The target is serine acetyltransferase from Pseudomonadota.

Target sequence: MGATFLARLITDIAHSRTGIDIHPGAQIGGSFFIDHGTGVFIGETTVIGERVRLYQAVTLGARSLPSDAQGALIKGNRRHPISETDIVIYAGATVLGRVTIGRGSSIGGNVWLTHDVPPGSAIPQAHSRTTGRNE

Starting minibinder: QEFLEDYKSAKKIASEFVDMVLSGKIKNEDEAEKFFSRHLSNKKELEFLKSYFRTFLNILKSAVRNR

Predicted complex (target, then binder):
């Protein structure tokens, strides 16, 4: 049985037991923490720097998958987010595509993020539609 | 059948690995390599698994800490 197959099984079993789905291809730096991690997804080509913290239900996913001339999905291309260092991503945030979250940033809860974030940014928590206004 | 026995063996190995990480019996990639060396003899495969799961060990421990 090959090492890649064993890695896939370990990932599947860990996902079943913890609710955390991290593709074994993700490159994740040191001092990485997931608080209350149920529902976290980290896709295959994700890059995470040092000292990054995620909360529950955070998605680091692809926006769309390219296809070859036969219509088959092209795997392995860099299509997932890059998180630099010293970043916090709060509960329920969704980050899609090959975007970069600049060092020292915080991404507020339930945010839908599809663009690069400059270093030191503080993206506020997403608002409920019932309020509809600022703040 | 031989394939079914290989699959069952691989699943048992993977389940044991996860259990040992979550219980704190495997804490780093060197200990992970020692675990896998009982089941695999190919040096390239062992190096792959050692490097590949360094981050997973930290993630699995974080999941246990949060419970």
């Amino acid at each position: 049985m090959g090492a890649t197959f064993l890695a896939r099984l370990i990932t599947d079993i860990a996902h079943s037991r913890t609710g955390i789905d991290i593709h074994p291809g993700a490159q994740i730096g040191g001092s990485f923490f997931i608080d209350h991690g149920t529902g976290v997804f980290i896709g295959e080509t994700t890059v995470i720097g040092e000292r990054v913290r995620l909360y529950q239900a955070v998605t680091l996913g692809a926006r769309s998958l390219p296809s070859d001339a036969q219509g088959a999905l092209i795997k392995g291309n860099r299509r997932h987010p890059i998180s630099e260092t010293d970043i916090v991503i709060y509960a329920g945030a969704t980050v899609l595509g090959r975007v970069t979250i600049g060092r020292g940033s915080s991404i507020g809860g339930n945010v839908w993020l599809t663009h690069d974030v400059p270093p030191g940014s503080a993206i506020p928590q997403a608002h409920s539609r019932t309020t509809g206004r600022n703040e | 059948q031989e394939f079914l026995e290989d699959y069952k063996s691989a699943k048992k190995i993977a389940s044991e690995f996860v259990d040992m990480v979550l219980s704190g019996k495997i804490k780093n990639e060197d200990e992970a390599e020692k675990f896998f060396s009982r089941h695999l003899s190919n040096k390239k495969e062992l190096e792959f698994l050692k490097s590949y799961f360094r981050t997973f060990l930290n993630i699995l421990k974080s999941a246990v800490r949060n419970r």

Every structure and binding effect described here is computed, and none is measured.

The first variant applies Arg54Glu, Arg65Lys and Asn66Lys to the starting design. All sit in binder helix 3, where Arg54 has no stable partner, Arg65 grazes target Phe33, and Asn66 hydrogen-bonds to the backbone of target Ile34 while resting against Asp35 and His36. Variant Arg54Glu/Arg65Lys/Asn66Lys → predicted affinity loss. The model cannot place this binder reliably. Losing the asparagine's hydrogen bond may matter, but the mutations cannot be separated. The starting design remains the incumbent.

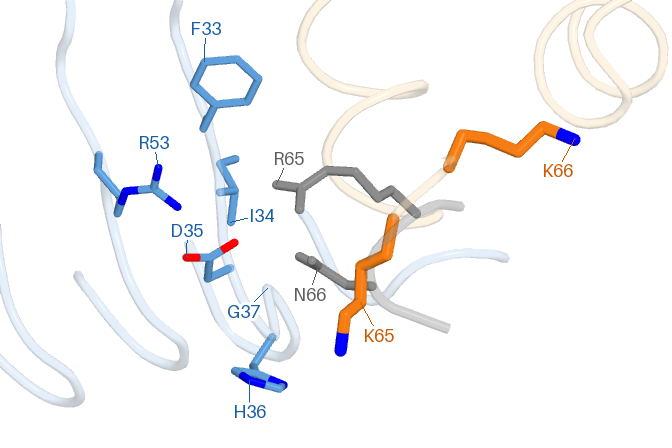
Asn66Lys and Arg65Lys laid onto the earlier design's pose near target Phe33, Ile34, Asp35 and His36, with old side chains gray, new ones orange and target residues blue. Each close-up shows one of several predicted models, with close polar atoms joined by dashes; the text follows the consensus of the predictions, so the two can differ.

Next come Ala14Arg, Thr55Ser and Ala63Phe. In binder helix 1, Ala14 lies against target Leu9 and Ile10. In helix 3, Thr55 touches target Ile28 and hydrogen-bonds to its backbone, and Ala63 meets target Thr18. By the model's reckoning, this variant is a far weaker binder than the incumbent. No dependable binding geometry emerges. Both alanines give way to bulky side chains, so crowding is plausible at either site. The variant is dropped.

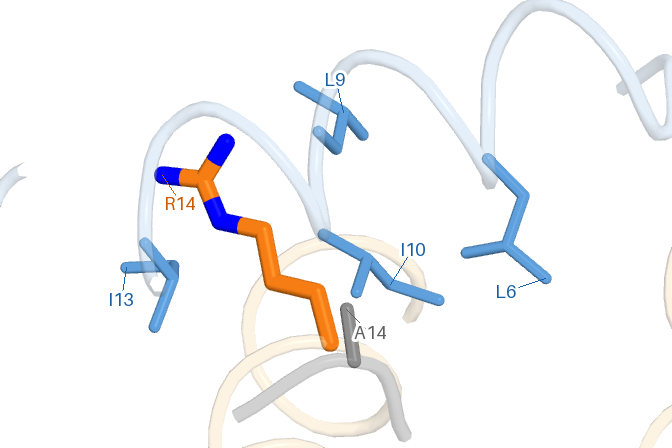
Ala14Arg beside target Leu6, Leu9, Ile10 and Ile13.

Leu22Arg, Glu45Lys and Leu49Ile are tried together. Binder Leu22, in helix 1, leans on target Arg17, while Glu45 and Leu49, in helix 3, both contact target Ala3. The combination is a large predicted loss for binding. Its position on the target is uncertain, though an arginine at binder position 22 could be repelled by target Arg17. The incumbent stands.

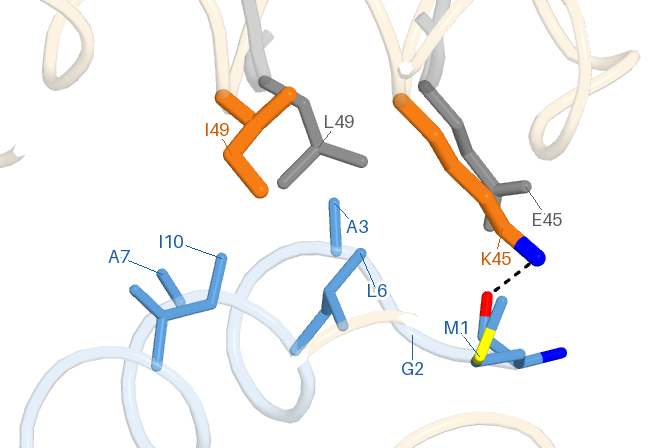
Glu45Lys and Leu49Ile near target Ala3, Leu6, Ala7 and Ile10.

Phe48Tyr and Phe53Leu alter binder helix 3, where Phe48 covers target Ala3 and Thr4, and Phe53 touches target Ala7 and Ile10. Variant Phe48Tyr/Phe53Leu → predicted affinity gain. Tyr48 keeps the ring's contacts and adds a hydrogen bond to target Thr4, while Leu53 has no lasting target contact. Elsewhere, binder Leu40 reaches target Leu6, binder Phe56 reaches target Ala7, and binder Asn58 reaches target Phe32. The benefit could come from the new hydroxyl, from resettling around the smaller leucine, or from both. This variant becomes the incumbent.

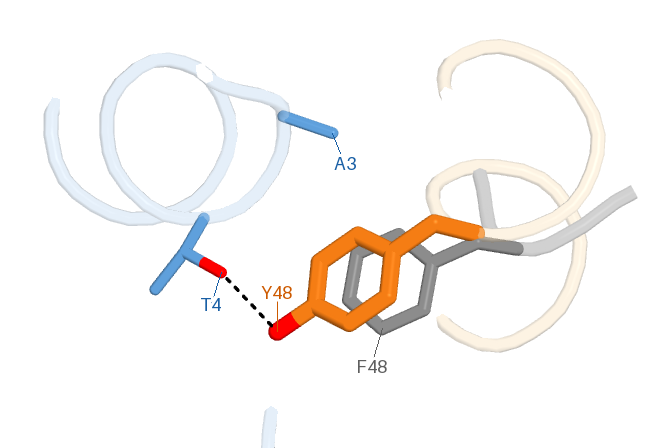
Phe48Tyr beside target Ala3 and Thr4.

The next variant carries Phe17Asp, Val18Ile and Ser62Ala. Binder Phe17 and Val18, in helix 1, contact target Ile10 and Ile13 respectively, and Ser62, in helix 3, contacts target Ile34. The model rates it a far weaker binder than the incumbent and finds no trustworthy arrangement for the complex. Aspartate is the likeliest culprit, since burying a charge against isoleucine costs hydration without supplying a polar partner, but it is not tested alone. None of these mutations is kept.

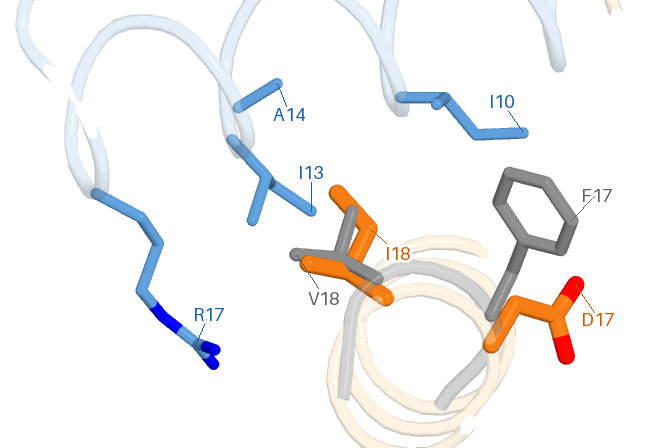
Val18Ile and Phe17Asp near target Ile10, Ile13, Ala14 and Arg17.

Thr55Val changes a binder helix 3 residue that now rests on target Ile22. The mutation is predicted to be about binding-neutral. Valine holds the same contact, and binder Phe56 picks up target Thr11. Threonine and valine have nearly the same branched shape, which suggests that the hydroxyl contributes little here. The incumbent keeps Thr55.

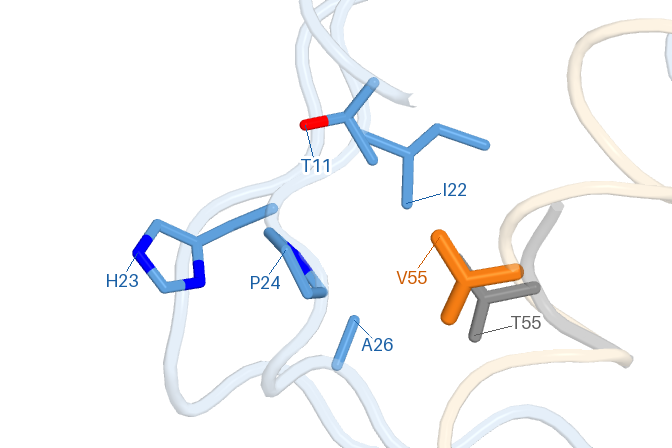
Thr55Val with target Thr11, Ile22, His23, Pro24 and Ala26.

Lys11Tyr, Leu22Phe and Asn58Ile follow. In binder helix 1, Lys11 only skims target Leu9 and Ile13, and Leu22 lies on target Arg17. In helix 3, Asn58 meets target Phe32. Variant Lys11Tyr/Leu22Phe/Asn58Ile → predicted affinity gain. Tyr11 settles onto target Ile13, Phe22 spans target Arg17 and Thr18, and Ile58 contacts both target Ile28 and Phe32. Binder Arg54 also gains a hydrogen bond to the backbone of target Gly29. Each new side chain offers more nonpolar surface, so broader hydrophobic burial is a reasonable explanation, although their shares are unknown. All three enter the incumbent.

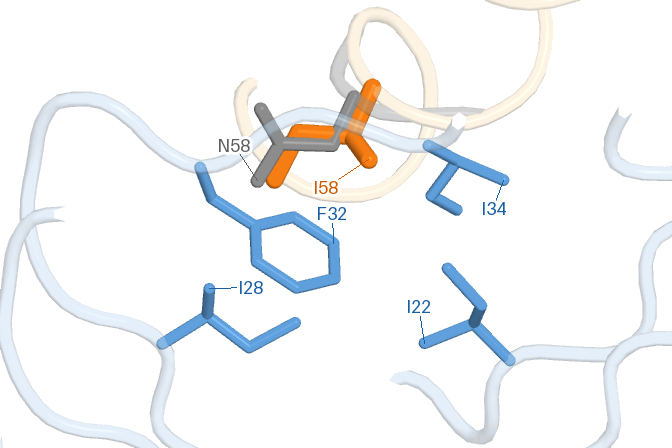
Asn58Ile among target Ile22, Ile28, Phe32 and Ile34.

Ile59Val shortens a binder helix 3 side chain nestled among target Ala14, Thr18, Ile20 and Ile22. By the model's reckoning, the Ile59Val variant is a weaker binder than the incumbent. Valine still reaches target Ile20 and Ile22 but lets go of Ala14 and Thr18. Binder Phe56 gains target Pro24, apparently without making up the difference. The pocket seems to need isoleucine's extra carbon, and Ile59 stays.

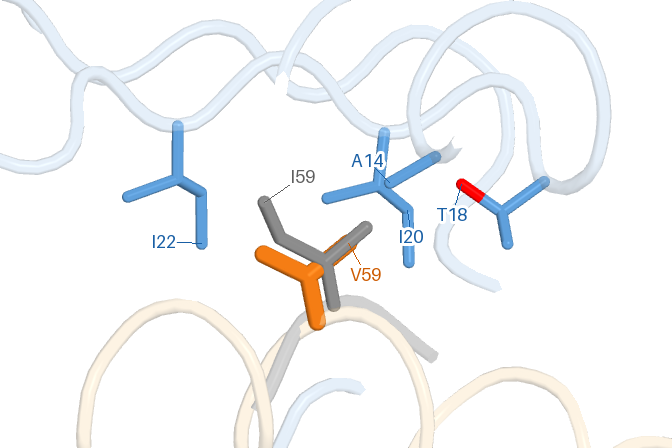
Ile59Val among target Ala14, Thr18, Ile20 and Ile22.

Ala10Glu and Ser15Gln, in binder helix 1, are combined with Thr55Val. Binder Ala10 touches target Met1 and Phe5, Ser15 brushes target Ile13, and Thr55 sits on target Ile22. The set is a predicted gain for binding. Glu10 retains the alanine's partners, Gln15 hydrogen-bonds to target Arg17, and Val55 extends to target Pro24 as well as Ile22. Since Thr55Val alone made little difference on an earlier incumbent, the helix 1 mutations may matter more, perhaps through glutamine's longer polar reach. All three are carried forward.

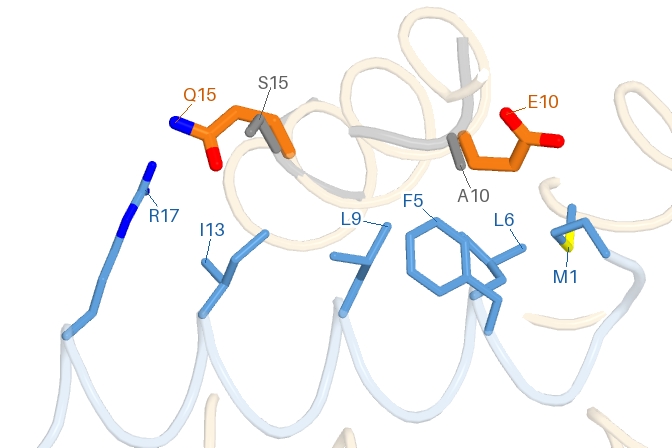
Ala10Glu and Ser15Gln near target Met1, Phe5, Ile13 and Arg17.

Ala63Gly removes the methyl group with which this binder helix 3 position contacts target Thr18. Variant Ala63Gly → predicted affinity gain. Glycine makes only faint contact with target Thr18 and Ile20. The contacts do not explain the result, and glycine usually destabilizes a helix, though it might allow a closer approach here. Gly63 joins the incumbent.

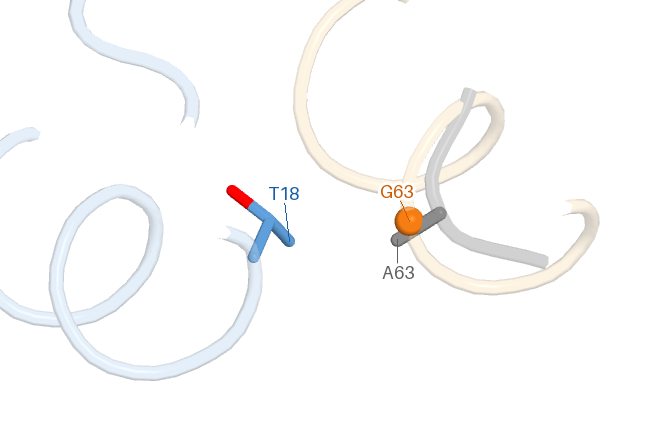
Ala63Gly beside target Thr18.

Next are Gln15Tyr, Asp19Glu and Phe56Leu. In the incumbent's helix 1, Gln15 now only grazes target Ile13 and Arg17, and Asp19 forms a salt bridge with that arginine. Phe56, in helix 3, lies over target Ala7 and Ile10. The model makes this variant a weaker binder than the incumbent. Tyr15 rests on target Ile13, Glu19 preserves the salt bridge, and binder Tyr11 gains target Phe5. Leu56 touches target Ile10 and Thr11 but no longer Ala7. Loss of the broad ring is a plausible cause, though it is not isolated. The variant is set aside.

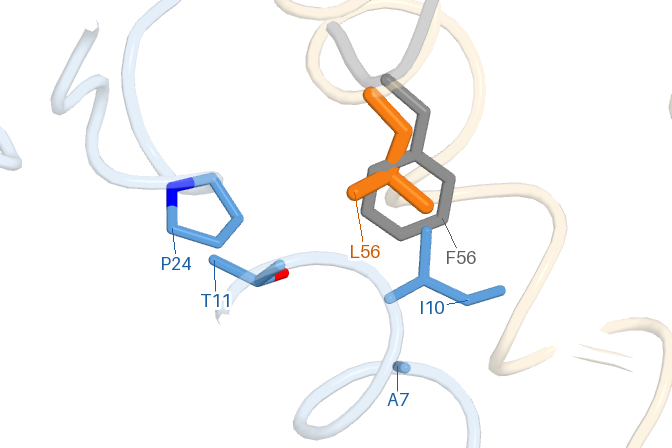
Phe56Leu near target Ala7, Ile10, Thr11 and Pro24.

Phe56Ser, on its own, replaces the same binder ring over target Ala7 and Ile10. The mutation is a predicted loss for binding. Serine scarcely reaches target Ile10 and Thr11, and binder Phe22 loses target Thr18. Both smaller replacements appear in variants that fare worse, which suggests that this patch needs a large nonpolar cover. Phe56 is retained.

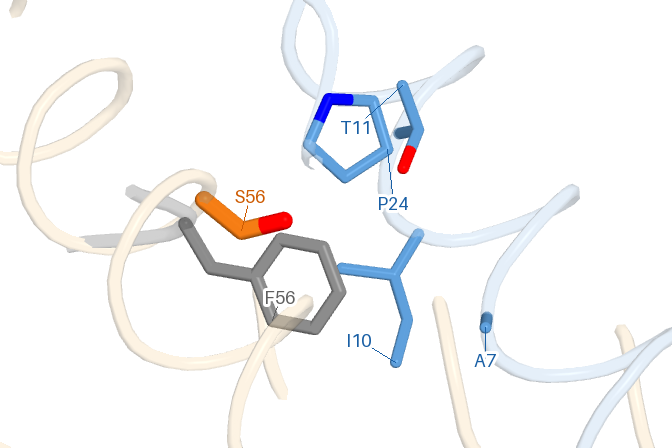
Phe56Ser near target Ala7, Ile10, Thr11 and Pro24.

Ala14Phe enlarges the binder helix 1 residue facing target Leu9 and Ile10. Variant Ala14Phe → large predicted affinity loss. The ring keeps those neighbors and adds target Ile13, while binder Glu10, Phe56 and Ser62 gain target Gly2, Ile13 and Ile34 respectively. However, binder Ile13 leaves target Leu6, binder Phe22 leaves target Thr18, and the salt bridge from binder Asp19 to target Arg17 breaks. The ring probably wedges the helices apart, gaining local contact at the expense of the overall fit. The incumbent keeps Ala14.

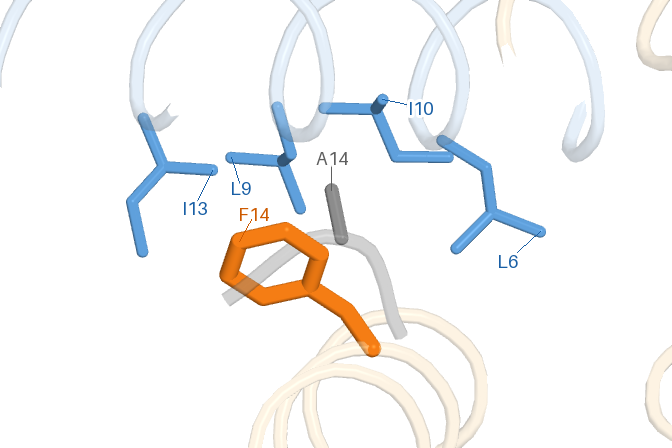
Ala14Phe against target Leu6, Leu9, Ile10 and Ile13.

Ala14Ile comes with Leu49Glu and Arg67Trp. Binder Ala14 faces target Leu9 and Ile10, Leu49 contacts target Ala3 and Ala7, and the terminal Arg67 hydrogen-bonds to the backbone of target Arg17. By the model's reckoning, this variant is a far weaker binder than the incumbent. Ile14 adds target Leu6 and Ile13, Glu49 trades both alanines for target Leu6, and Trp67 finds no steady partner. Binder Glu10, Ile13 and Phe17 lose target Phe5, Leu6 and Ile10 respectively. The disruption along helix 1 again suggests crowding at position 14, although the new charge and the lost hydrogen bond may contribute. The incumbent is unchanged.

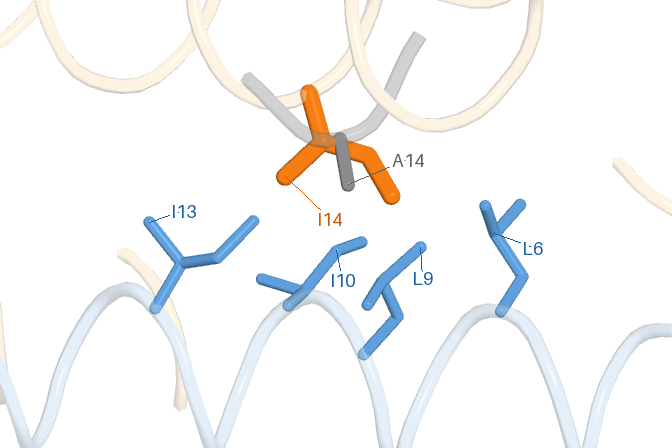
Ala14Ile against target Leu6, Leu9, Ile10 and Ile13.

Lys8Ala and Leu49Met are paired. Binder Lys8, in helix 1, has no regular target contact, and Leu49 lies on target Ala3 and Ala7. The pair is predicted to be roughly binding-neutral. Ala8 likewise stays clear of the target, while Met49 keeps both alanines and adds target Leu6. A flexible nonpolar chain seems to serve about as well as leucine. Neither mutation is adopted.

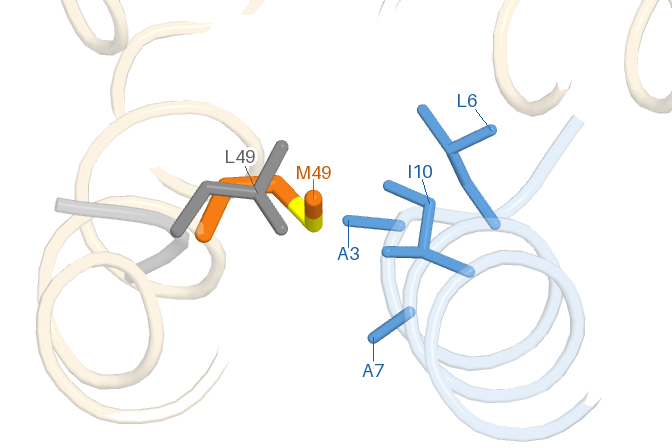
Leu49Met near target Ala3, Leu6, Ala7 and Ile10.

Tyr7Glu, Lys27Arg and Glu45Asn make up the next variant. Binder Tyr7, in helix 1, touches target Phe5, Lys27 sits in a loop without a steady partner, and Glu45, in helix 3, touches target Ala3. Variant Tyr7Glu/Lys27Arg/Glu45Asn → approximate parity in predicted affinity. Glu7 and Asn45 keep the old contacts, and Arg27 makes no stable one. These positions appear tolerant, and the incumbent stands.

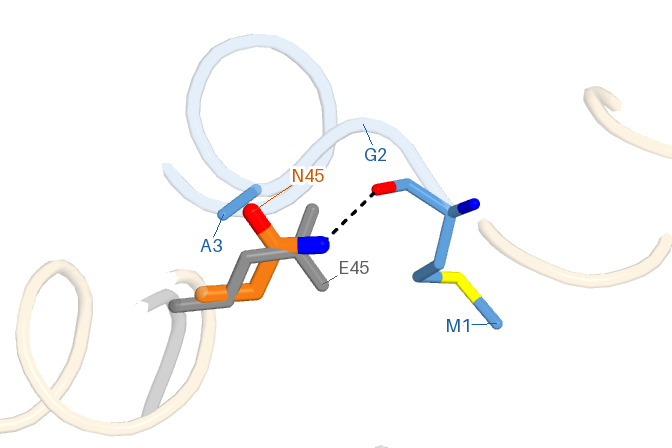
Glu45Asn near target Met1, Gly2 and Ala3.

The best design overall carries Ala10Glu, Lys11Tyr, Ser15Gln, Leu22Phe, Phe48Tyr, Phe53Leu, Thr55Val, Asn58Ile and Ala63Gly. It is predicted to bind far better than the starting design, and its interface is modelled with confidence. The hydrogen bonds first seen from binder Tyr48 and Gln15 do not persist in it, so they are uncertain explanations for the gains.

Final minibinder: QEFLEDYKSEYKIAQEFVDMVFSGKIKNEDEAEKFFSRHLSNKKELEYLKSYLRVFLIILKSGVRNR

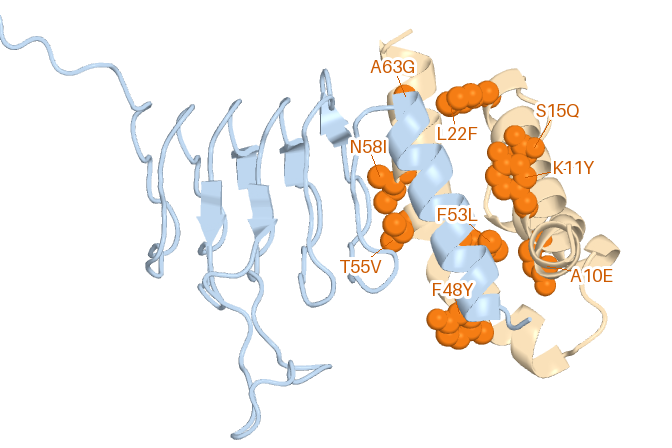
The whole final complex, with the target pale blue, the binder pale orange and side chains that differ from the start shown as orange spheres.

The predictions favor a closely fitted, mostly nonpolar face over the target helix running from Ala3 to Thr18 and over nearby Ile20, Ile22, Pro24, Ile28 and Phe32. On the binder, they favor a large ring at 56 over target Ala7 and Ile10, and isoleucine at 59 to fill its pocket. Binder Phe17 and Phe36 also cover target Ile10, and Tyr52 covers target Ala7 and Pro24, though none is tested alone. Aromatics at binder positions 11, 22 and 48 and isoleucine at 58 are favored as parts of combinations. Polar anchors come from binder Asp19, paired with target Arg17, and from binder Arg54 and Arg67, which bond to target backbone.

Small side chains are favored at the tight spots, with alanine at binder position 14 and glycine at 63. Positions 7, 8, 27 and 45 appear to allow some freedom, and 49 accepts leucine or methionine. The predictions argue most clearly against enlarging binder position 14 or shrinking 56 or 59. More tentatively, they argue against charge at binder positions 17 and 49, which face nonpolar target surface, and against positive charge beside target Arg17.